# A nanobody against a bacterial thioesterase domain-containing protein

The nanobody covered a patch of strands and adjoining loops on its target, a bacterial thioesterase domain-containing protein. This surface mixed arginines and glutamates with exposed backbone and a few nonpolar side chains.

Target sequence: MRAMKHPYADLIGLRFEEQRPGYSRCVLKVGDKHRNPHGVTHGAVLYALADTGMGAALYPTLEPGQLCATIQITMNYFKPVVSGVVTCTTEVVNRGKAVAHLESRLFVGELLVATANGNYSIFRPKSGATLEKP

Starting nanobody: QVQLQESGGGLVQPGGSLRLSCAASGFTFRTRQMEWVRQAPEKGLEWVSTINRDGDNKYYKDSVKGRFTVSRDNAKNTLYLQMNSLKPEDAAQYYCATHPRGSEKPFEYRGQGTQVTVSS

Modelled complex:
Amino acid sequence: MRAMKHPYADLIGLRFEEQRPGYSRCVLKVGDKHRNPHGVTHGAVLYALADTGMGAALYPTLEPGQLCATIQITMNYFKPVVSGVVTCTTEVVNRGKAVAHLESRLFVGELLVATANGNYSIFRPKSGATLEKP
Amino acid sequence: QVQLQESGGGLVQPGGSLRLSCAASGFTFRTRQMEWVRQAPEKGLEWVSTINRDGDNKYYKDSVKGRFTVSRDNAKNTLYLQMNSLKPEDAAQYYCATHPRGSEKPFEYRGQGTQVTVSS
Repeated sequence: MRAMKHPYADLIGLRFEEQRPGYSRCVLKVGDKHRNPHGVTHGAVLYALADTGMGAALYPTLEPGQLCATIQITMNYFKPVVSGVVTCTTEVVNRGKAVAHLESRLFVGELLVATANGNYSIFRPKSGATLEKP
Repeated sequence: QVQLQESGGGLVQPGGSLRLSCAASGFTFRTRQMEWVRQAPEKGLEWVSTINRDGDNKYYKDSVKGRFTVSRDNAKNTLYLQMNSLKPEDAAQYYCATHPRGSEKPFEYRGQGTQVTVSS
């Protein structure tokens, strides 16, 4: 992941703490720009952690020439987040040839605030423009 | 609670082989992604290998690919690491590990480890 630019992660302050094939840990410190009008972290911020974390966990499993893209992510929100650091841990549950299934858990401290599951496509683009595998 | 117990470490010459085992209890082993990690003196924990729940997805740190093989026997609640062509840089305390599920505390669970020493 170090060789890849991630402009949206930079914009919202999402950081990668750990990344290896099949696992990732991402973090984000909640600030005013993340809050909705009621002072609670927007659900889209937690979604961004899960979506990015799933990509980060899956990308190192890819063979040269493969890419991946989100098919679907389902979020389950349990607790409001007002402040603090949100930690998102993600595992690749099953990595098939064309589809991978992933799960994420989101915490503030020891408090589980959300979970997610998702499916990602794995494919080889036909064009000459590909990202280098990390 | 999650309990993990590693065994099979020892002293081996360069080029030799060892097979590590990790006995798991206190959780439903067959539903857990498992990992091997290691720690050399004065170094942090280093990821070595990951195996998914069913054992059909296996991943390795580049420096051990082709030499190490992770496997699991879900009927025996046991994780294995076959280490071949061992090098001095493989010398470390080896731990099996898993990530929390359900109501478990949000940290990585590890056993006590087993020592692998490679004579120079």

Every structure and outcome here came from computation, not measurement. Numbering runs sequentially along each chain and follows no antibody scheme.

In the starting model, the binder's Glu35, Arg53 and Arg101 formed salt bridges with the target, as did Lys105, while Asn52 and Asn57 hydrogen-bonded to its backbone. Each design made two replacements in the best design so far.

## Charged and polar contacts across the CDRs

The predicted effect of Glu35 to Tyr with Arg53 to Tyr was much weaker binding. The binder's Glu35 in CDR1 had paired with target Arg20, and Arg53 in CDR2 had bridged target Glu91 and Glu103 while lying against Val93. The variant could not be placed reliably on the target, plausibly because neutral tyrosines cannot form those salt bridges.

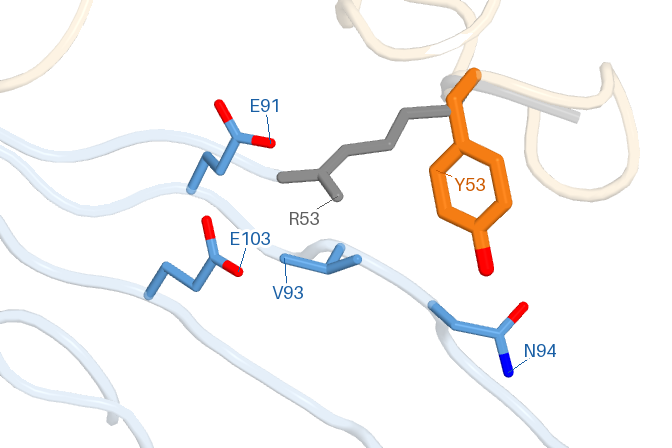
Arg53 to Tyr is overlaid on the earlier pose, with the old side chain gray, the new one orange, and target Glu91, Val93 and Glu103 blue. These views use one predicted model apiece and draw its polar contacts as dashes; the text follows the consensus of the predictions, so the two can differ.

Asn52 to Glu with Pro106 to Tyr seemed to diminish predicted affinity sharply. Asn52 had hydrogen-bonded to the backbone of target Val93, and Pro106 in CDR3 had rested on target Phe107 and Glu110. No dependable binding geometry emerged, and either larger side chain may have fitted poorly.

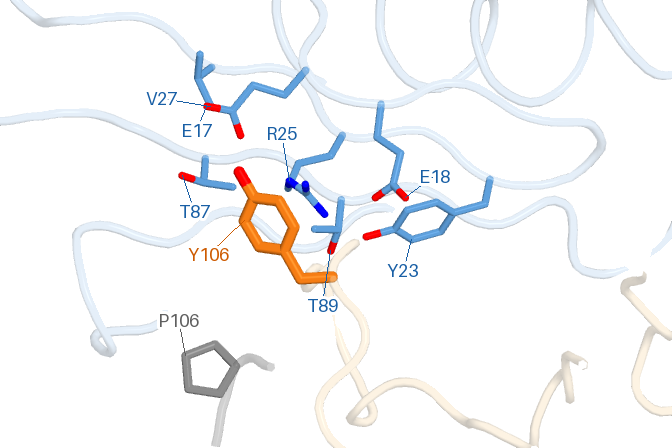
Pro106 to Tyr is overlaid on the earlier pose near target Glu18, Tyr23 and Arg25.

As a variant of the starting nanobody, the design with Arg53 to Lys and Lys105 to Thr was a far weaker predicted binder. Its position on the target was uncertain. Lysine kept the charge at 53 but lacked arginine's broad guanidinium group, which can span neighboring carboxylates. Threonine removed the charge that had paired with target Glu110.

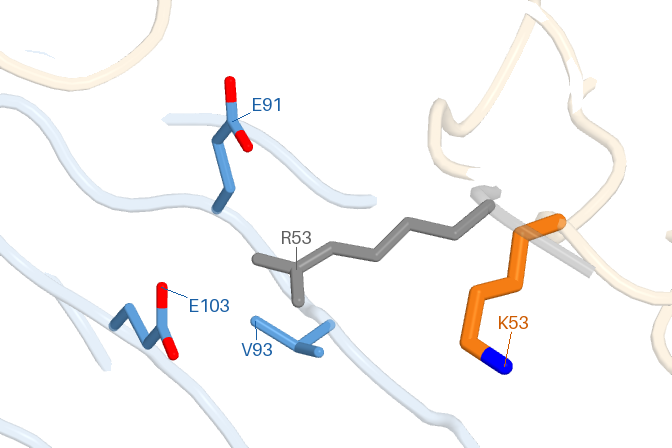
Arg53 to Lys is shown with target Glu91, Val93 and Glu103.

Computed against the starting nanobody, Tyr59 to Arg with His99 to Phe was strongly negative for binding. Tyr59 had lain against target Pro21 and Thr61, while His99 had hydrogen-bonded to target Arg20 and touched Tyr23. The new contacts could not be trusted, but arginine lacks the aromatic ring and phenylalanine cannot make that hydrogen bond.

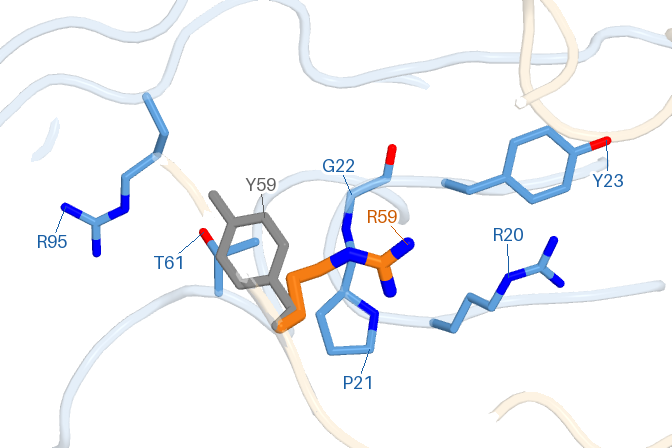
Tyr59 to Arg is overlaid on the earlier pose near target Pro21, Thr61 and Arg95.

The expected effect of Glu35 to His with Asn52 to Asp was much weaker binding. The model found no convincing pose. Histidine probably gave up the salt bridge to target Arg20, and aspartate, unlike asparagine, had no side-chain hydrogen-bond donor to offer the backbone of target Val93.

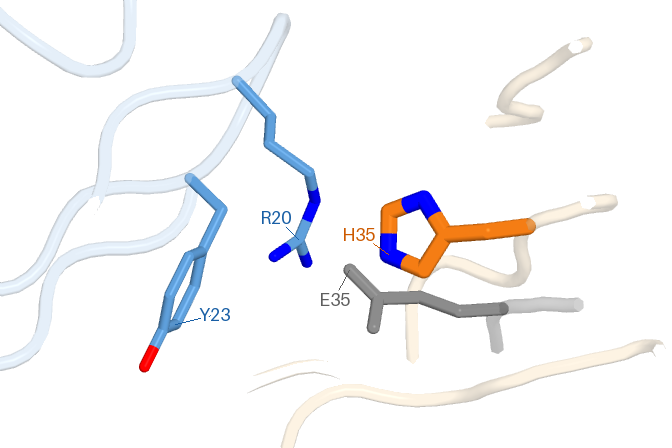
Glu35 to His is shown with target Arg20 and Tyr23.

## CDR3 and the target backbone beside CDR2

Pro100 to Leu with Gly102 to Ala seemed to enhance predicted affinity, and this became the best design so far. Pro100's backbone had hydrogen-bonded to target Arg105, whereas Leu100 made no lasting contact. Gly102 had only grazed that arginine, but Ala102 settled against target Thr87 and Phe107.

The pose also shifted. The binder's Arg101 switched from target Glu103 to Glu110, and Glu104 gained a backbone hydrogen bond to target Arg25. Binder Pro106 lost its earlier packing, and Arg32 approached the like-charged target Arg105. The gain may have come from the added methyl group, the rearrangement, or both.

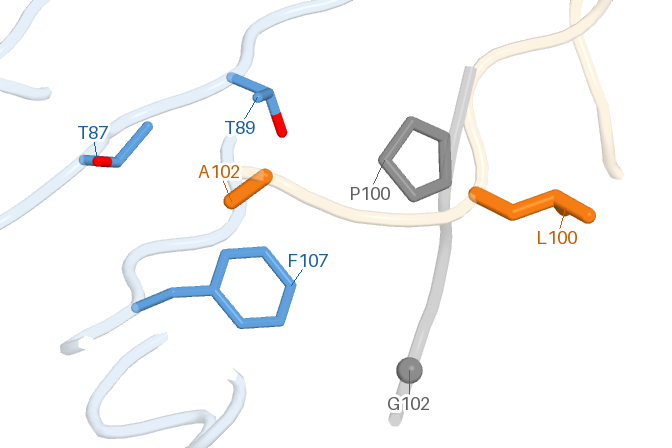
Gly102 to Ala and Pro100 to Leu are shown in the new pose with target Thr87, Thr89 and Phe107.

As a variant of this new best design, His99 to Asp with Ala102 to Thr gave a far weaker predicted binder. Asp99 hydrogen-bonded to target Tyr23 but lost histidine's packing there and its bond to Arg20. Thr102 left target Thr87 and Phe107 and merely brushed Glu110, whose salt bridge with binder Arg101 disappeared. The branched threonine may not have fitted where alanine had.

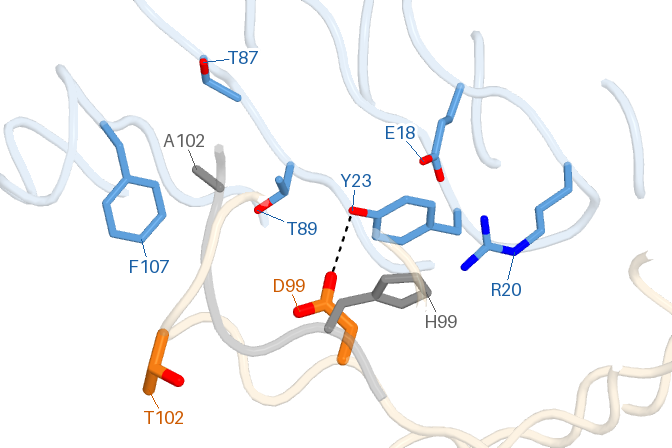
His99 to Asp and Ala102 to Thr are shown with target Arg20, Tyr23, Thr87 and Phe107.

Computed against the best design so far, Asn52 to Tyr with Arg53 to Ser was strongly negative for binding. In a shifted pose, Tyr52 lay against target Val92 and bonded to its backbone instead of Val93's. Ser53 made no stable contact, and binder Asn57 and His99 lost their packing. Losing the salt bridges to target Glu91 and Glu103 was a likely contributor.

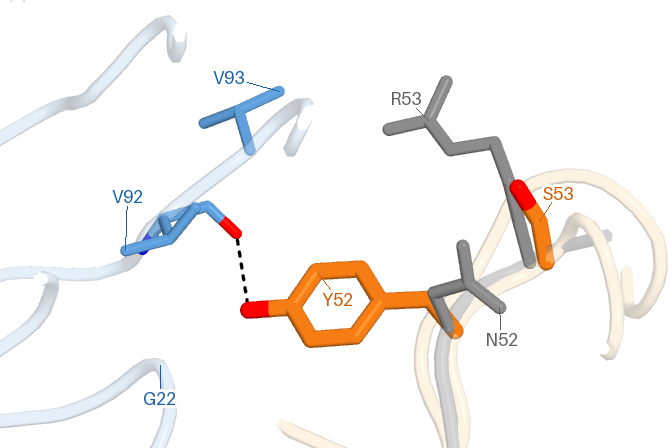
Asn52 to Tyr and Arg53 to Ser are shown in the new pose with target Gly22, Val92 and Val93.

The predicted effect of Asn57 to Gly with Arg101 to Leu was much weaker binding. Asn57 had rested on target Arg95 and hydrogen-bonded to its backbone, while Arg101 had paired with target Glu110. No reliable pose was found, perhaps because glycine has no side chain and leucine no charge.

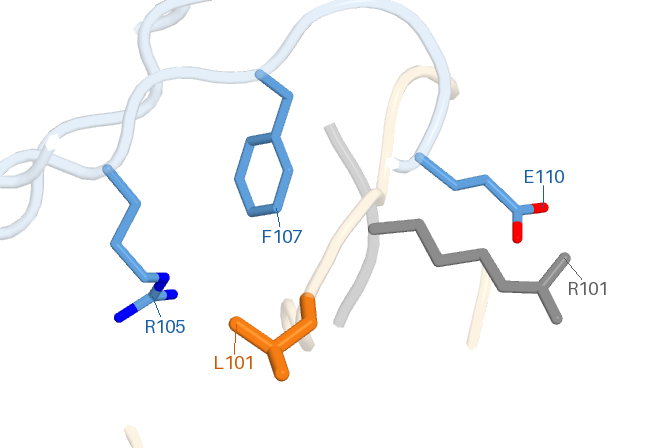
Arg101 to Leu is shown with target Arg105, Phe107 and Glu110.

## CDR1, CDR3 and the target's charged strands

Thr31 to Val with Arg32 to Lys seemed to enhance modelled affinity, and both replacements were carried forward. Val31 lightly touched target Glu91, where threonine had made no consistent contact. Lys32 had no regular partner, so repulsion from target Arg105 may have eased. Elsewhere, binder His99 gained a hydrogen bond to target Tyr23, and Ala102 lost contact with target Thr87.

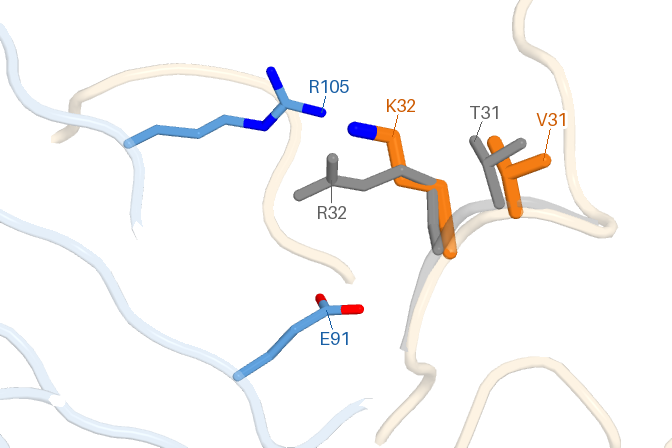
Arg32 to Lys and Thr31 to Val are shown with target Glu91 and Arg105.

As a variant of that design, Tyr59 to Val with Arg101 to Ile was predicted to bind far more weakly. Its placement was uncertain. Valine removed the ring that had covered target Pro21 and Thr61, and isoleucine could not form the salt bridge to target Glu110. Either loss could have been responsible.

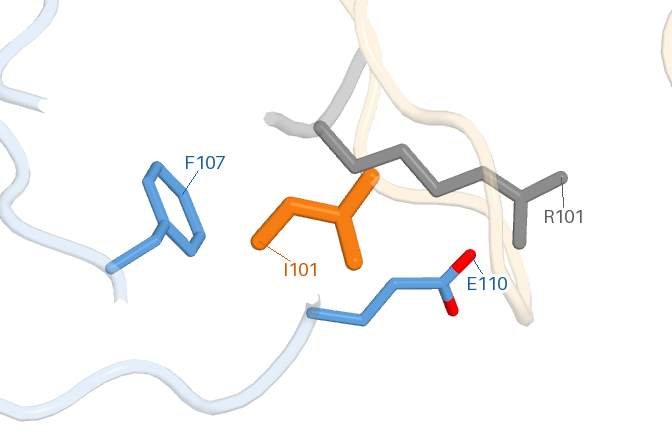
Arg101 to Ile is overlaid on the earlier pose near target Phe107 and Glu110.

Computed against the best design so far, Gln33 to Lys with Ala102 to Ile was strongly negative for binding. Gln33 had lain against target Glu91, and Ala102 against target Phe107. Although lysine could in principle pair with that glutamate, no credible pose resulted. Like threonine, isoleucine may have been too bulky at 102.

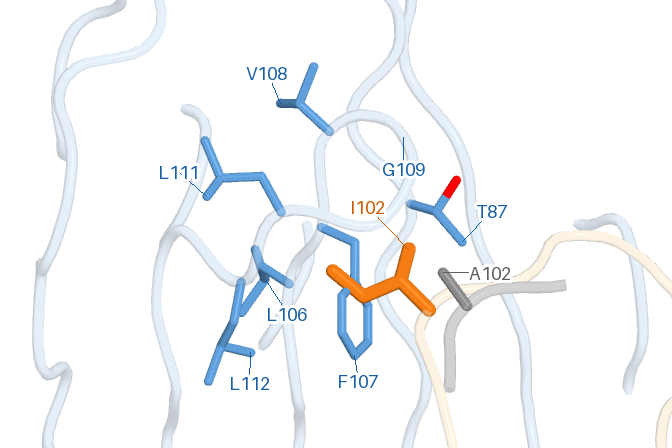
Ala102 to Ile is overlaid on the earlier pose near target Thr87, Phe107 and Gly109.

## CDR2 and the surface around target Pro21

The predicted effect of Tyr59 to Trp with Glu104 to Leu was stronger binding, making this the best design so far. Trp59 kept the contacts with target Pro21 and Thr61 and also reached Gly22 and Val92, suggesting that the larger ring covered this patch more fully. Leu104 only skimmed target Arg25, without the earlier backbone hydrogen bond. Binder Gln33 gained a hydrogen bond to the backbone of target Gly22, while His99 lost its bond to target Tyr23.

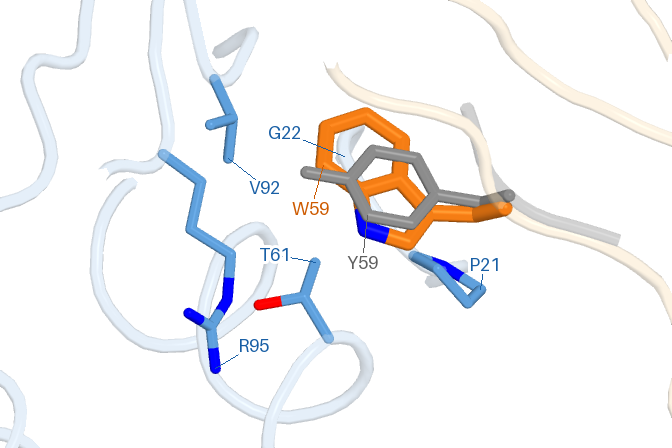
Tyr59 to Trp is shown with target Pro21, Gly22, Thr61 and Val92.

Thr50 to Met with Asn57 to Ser seemed to diminish predicted affinity greatly. Thr50 had scarcely reached target Pro21, whereas Met50 lay against Tyr23. Ser57, probably too short, lost the backbone hydrogen bond and most contact with target Arg95. Binder His99 regained its bond to target Tyr23, but Gln33 lost its bond to target Gly22.

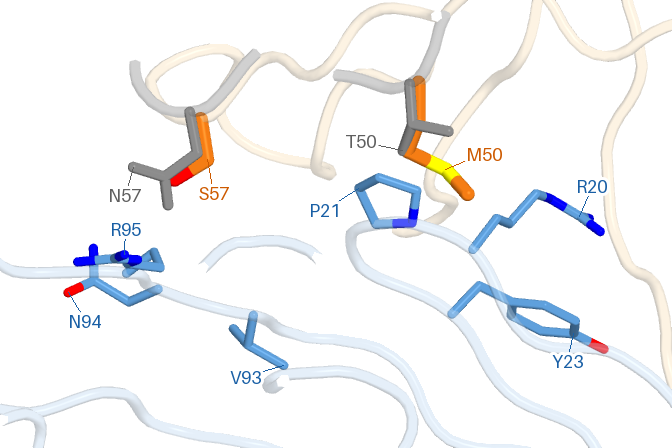
Thr50 to Met and Asn57 to Ser are shown with target Pro21, Tyr23 and Arg95.

As a variant of the best design so far, Gln33 to His with Arg53 to Lys gave a far weaker predicted binder. His33 stayed against target Glu91 and hydrogen-bonded to it instead of to Gly22. Lys53 formed neither of arginine's salt bridges and hardly reached target Val93, which suggested that positive charge alone was insufficient there.

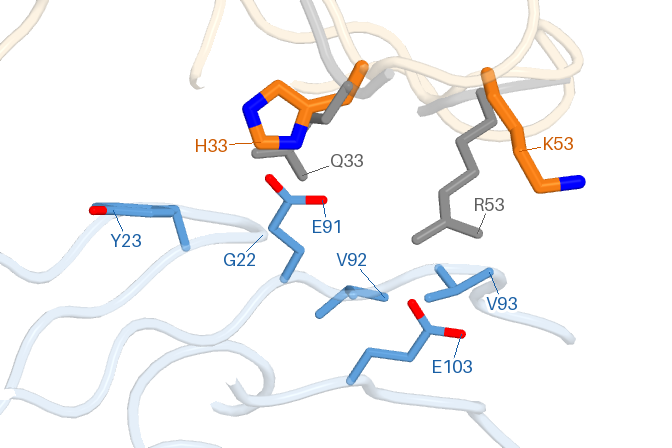
Gln33 to His and Arg53 to Lys are shown with target Gly22, Glu91, Val93 and Glu103.

## The whole interface

The best design overall combined Thr31 to Val, Arg32 to Lys, Tyr59 to Trp, Pro100 to Leu, Gly102 to Ala and Glu104 to Leu. It ranked far above the start in predicted binding, and its interface was modelled with confidence.

Final nanobody: QVQLQESGGGLVQPGGSLRLSCAASGFTFRVKQMEWVRQAPEKGLEWVSTINRDGDNKWYKDSVKGRFTVSRDNAKNTLYLQMNSLKPEDAAQYYCATHLRASLKPFEYRGQGTQVTVSS

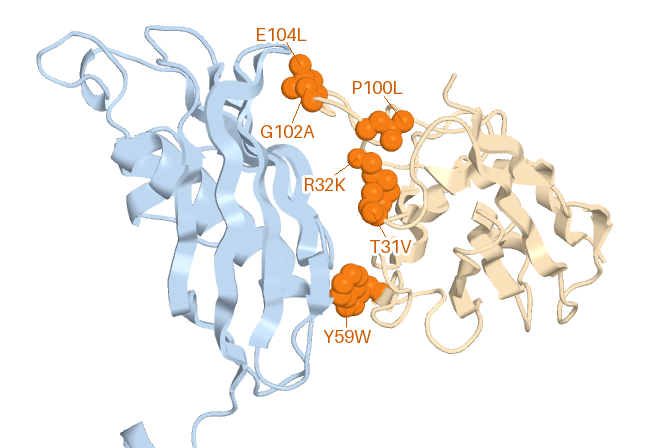
The final complex is shown with the target pale blue, the binder pale orange, and side chains that differ from the start as orange spheres.

Because replacements came in pairs, the preferences at single positions remained inferences. The predictions favored keeping the binder's Arg53 against target Glu91 and Glu103, and its Glu35 and framework Trp47 against target Arg20. They also favored asparagines at 52 and 57, whose amides suited the exposed backbone of target Val93 and Arg95, along with Gln33 beside target Glu91 and His99 beside target Tyr23.

For packing, the predictions favored a large aromatic ring at binder position 59, over target Pro21, and a small alanine at 102, against target Phe107. The contacts did not explain what Val31, Leu100 or Leu104 contributed. Lys32 lay near target Arg105 in the final model, so relief of repulsion there remained doubtful.

The predictions disfavored designs that replaced binder Arg53, even with lysine, or removed the acid at 35. The same held for designs with an acidic or bulky residue at 52, a shorter one at 57, a nonaromatic one at 59, an aliphatic one at 101 or a branched one at 102.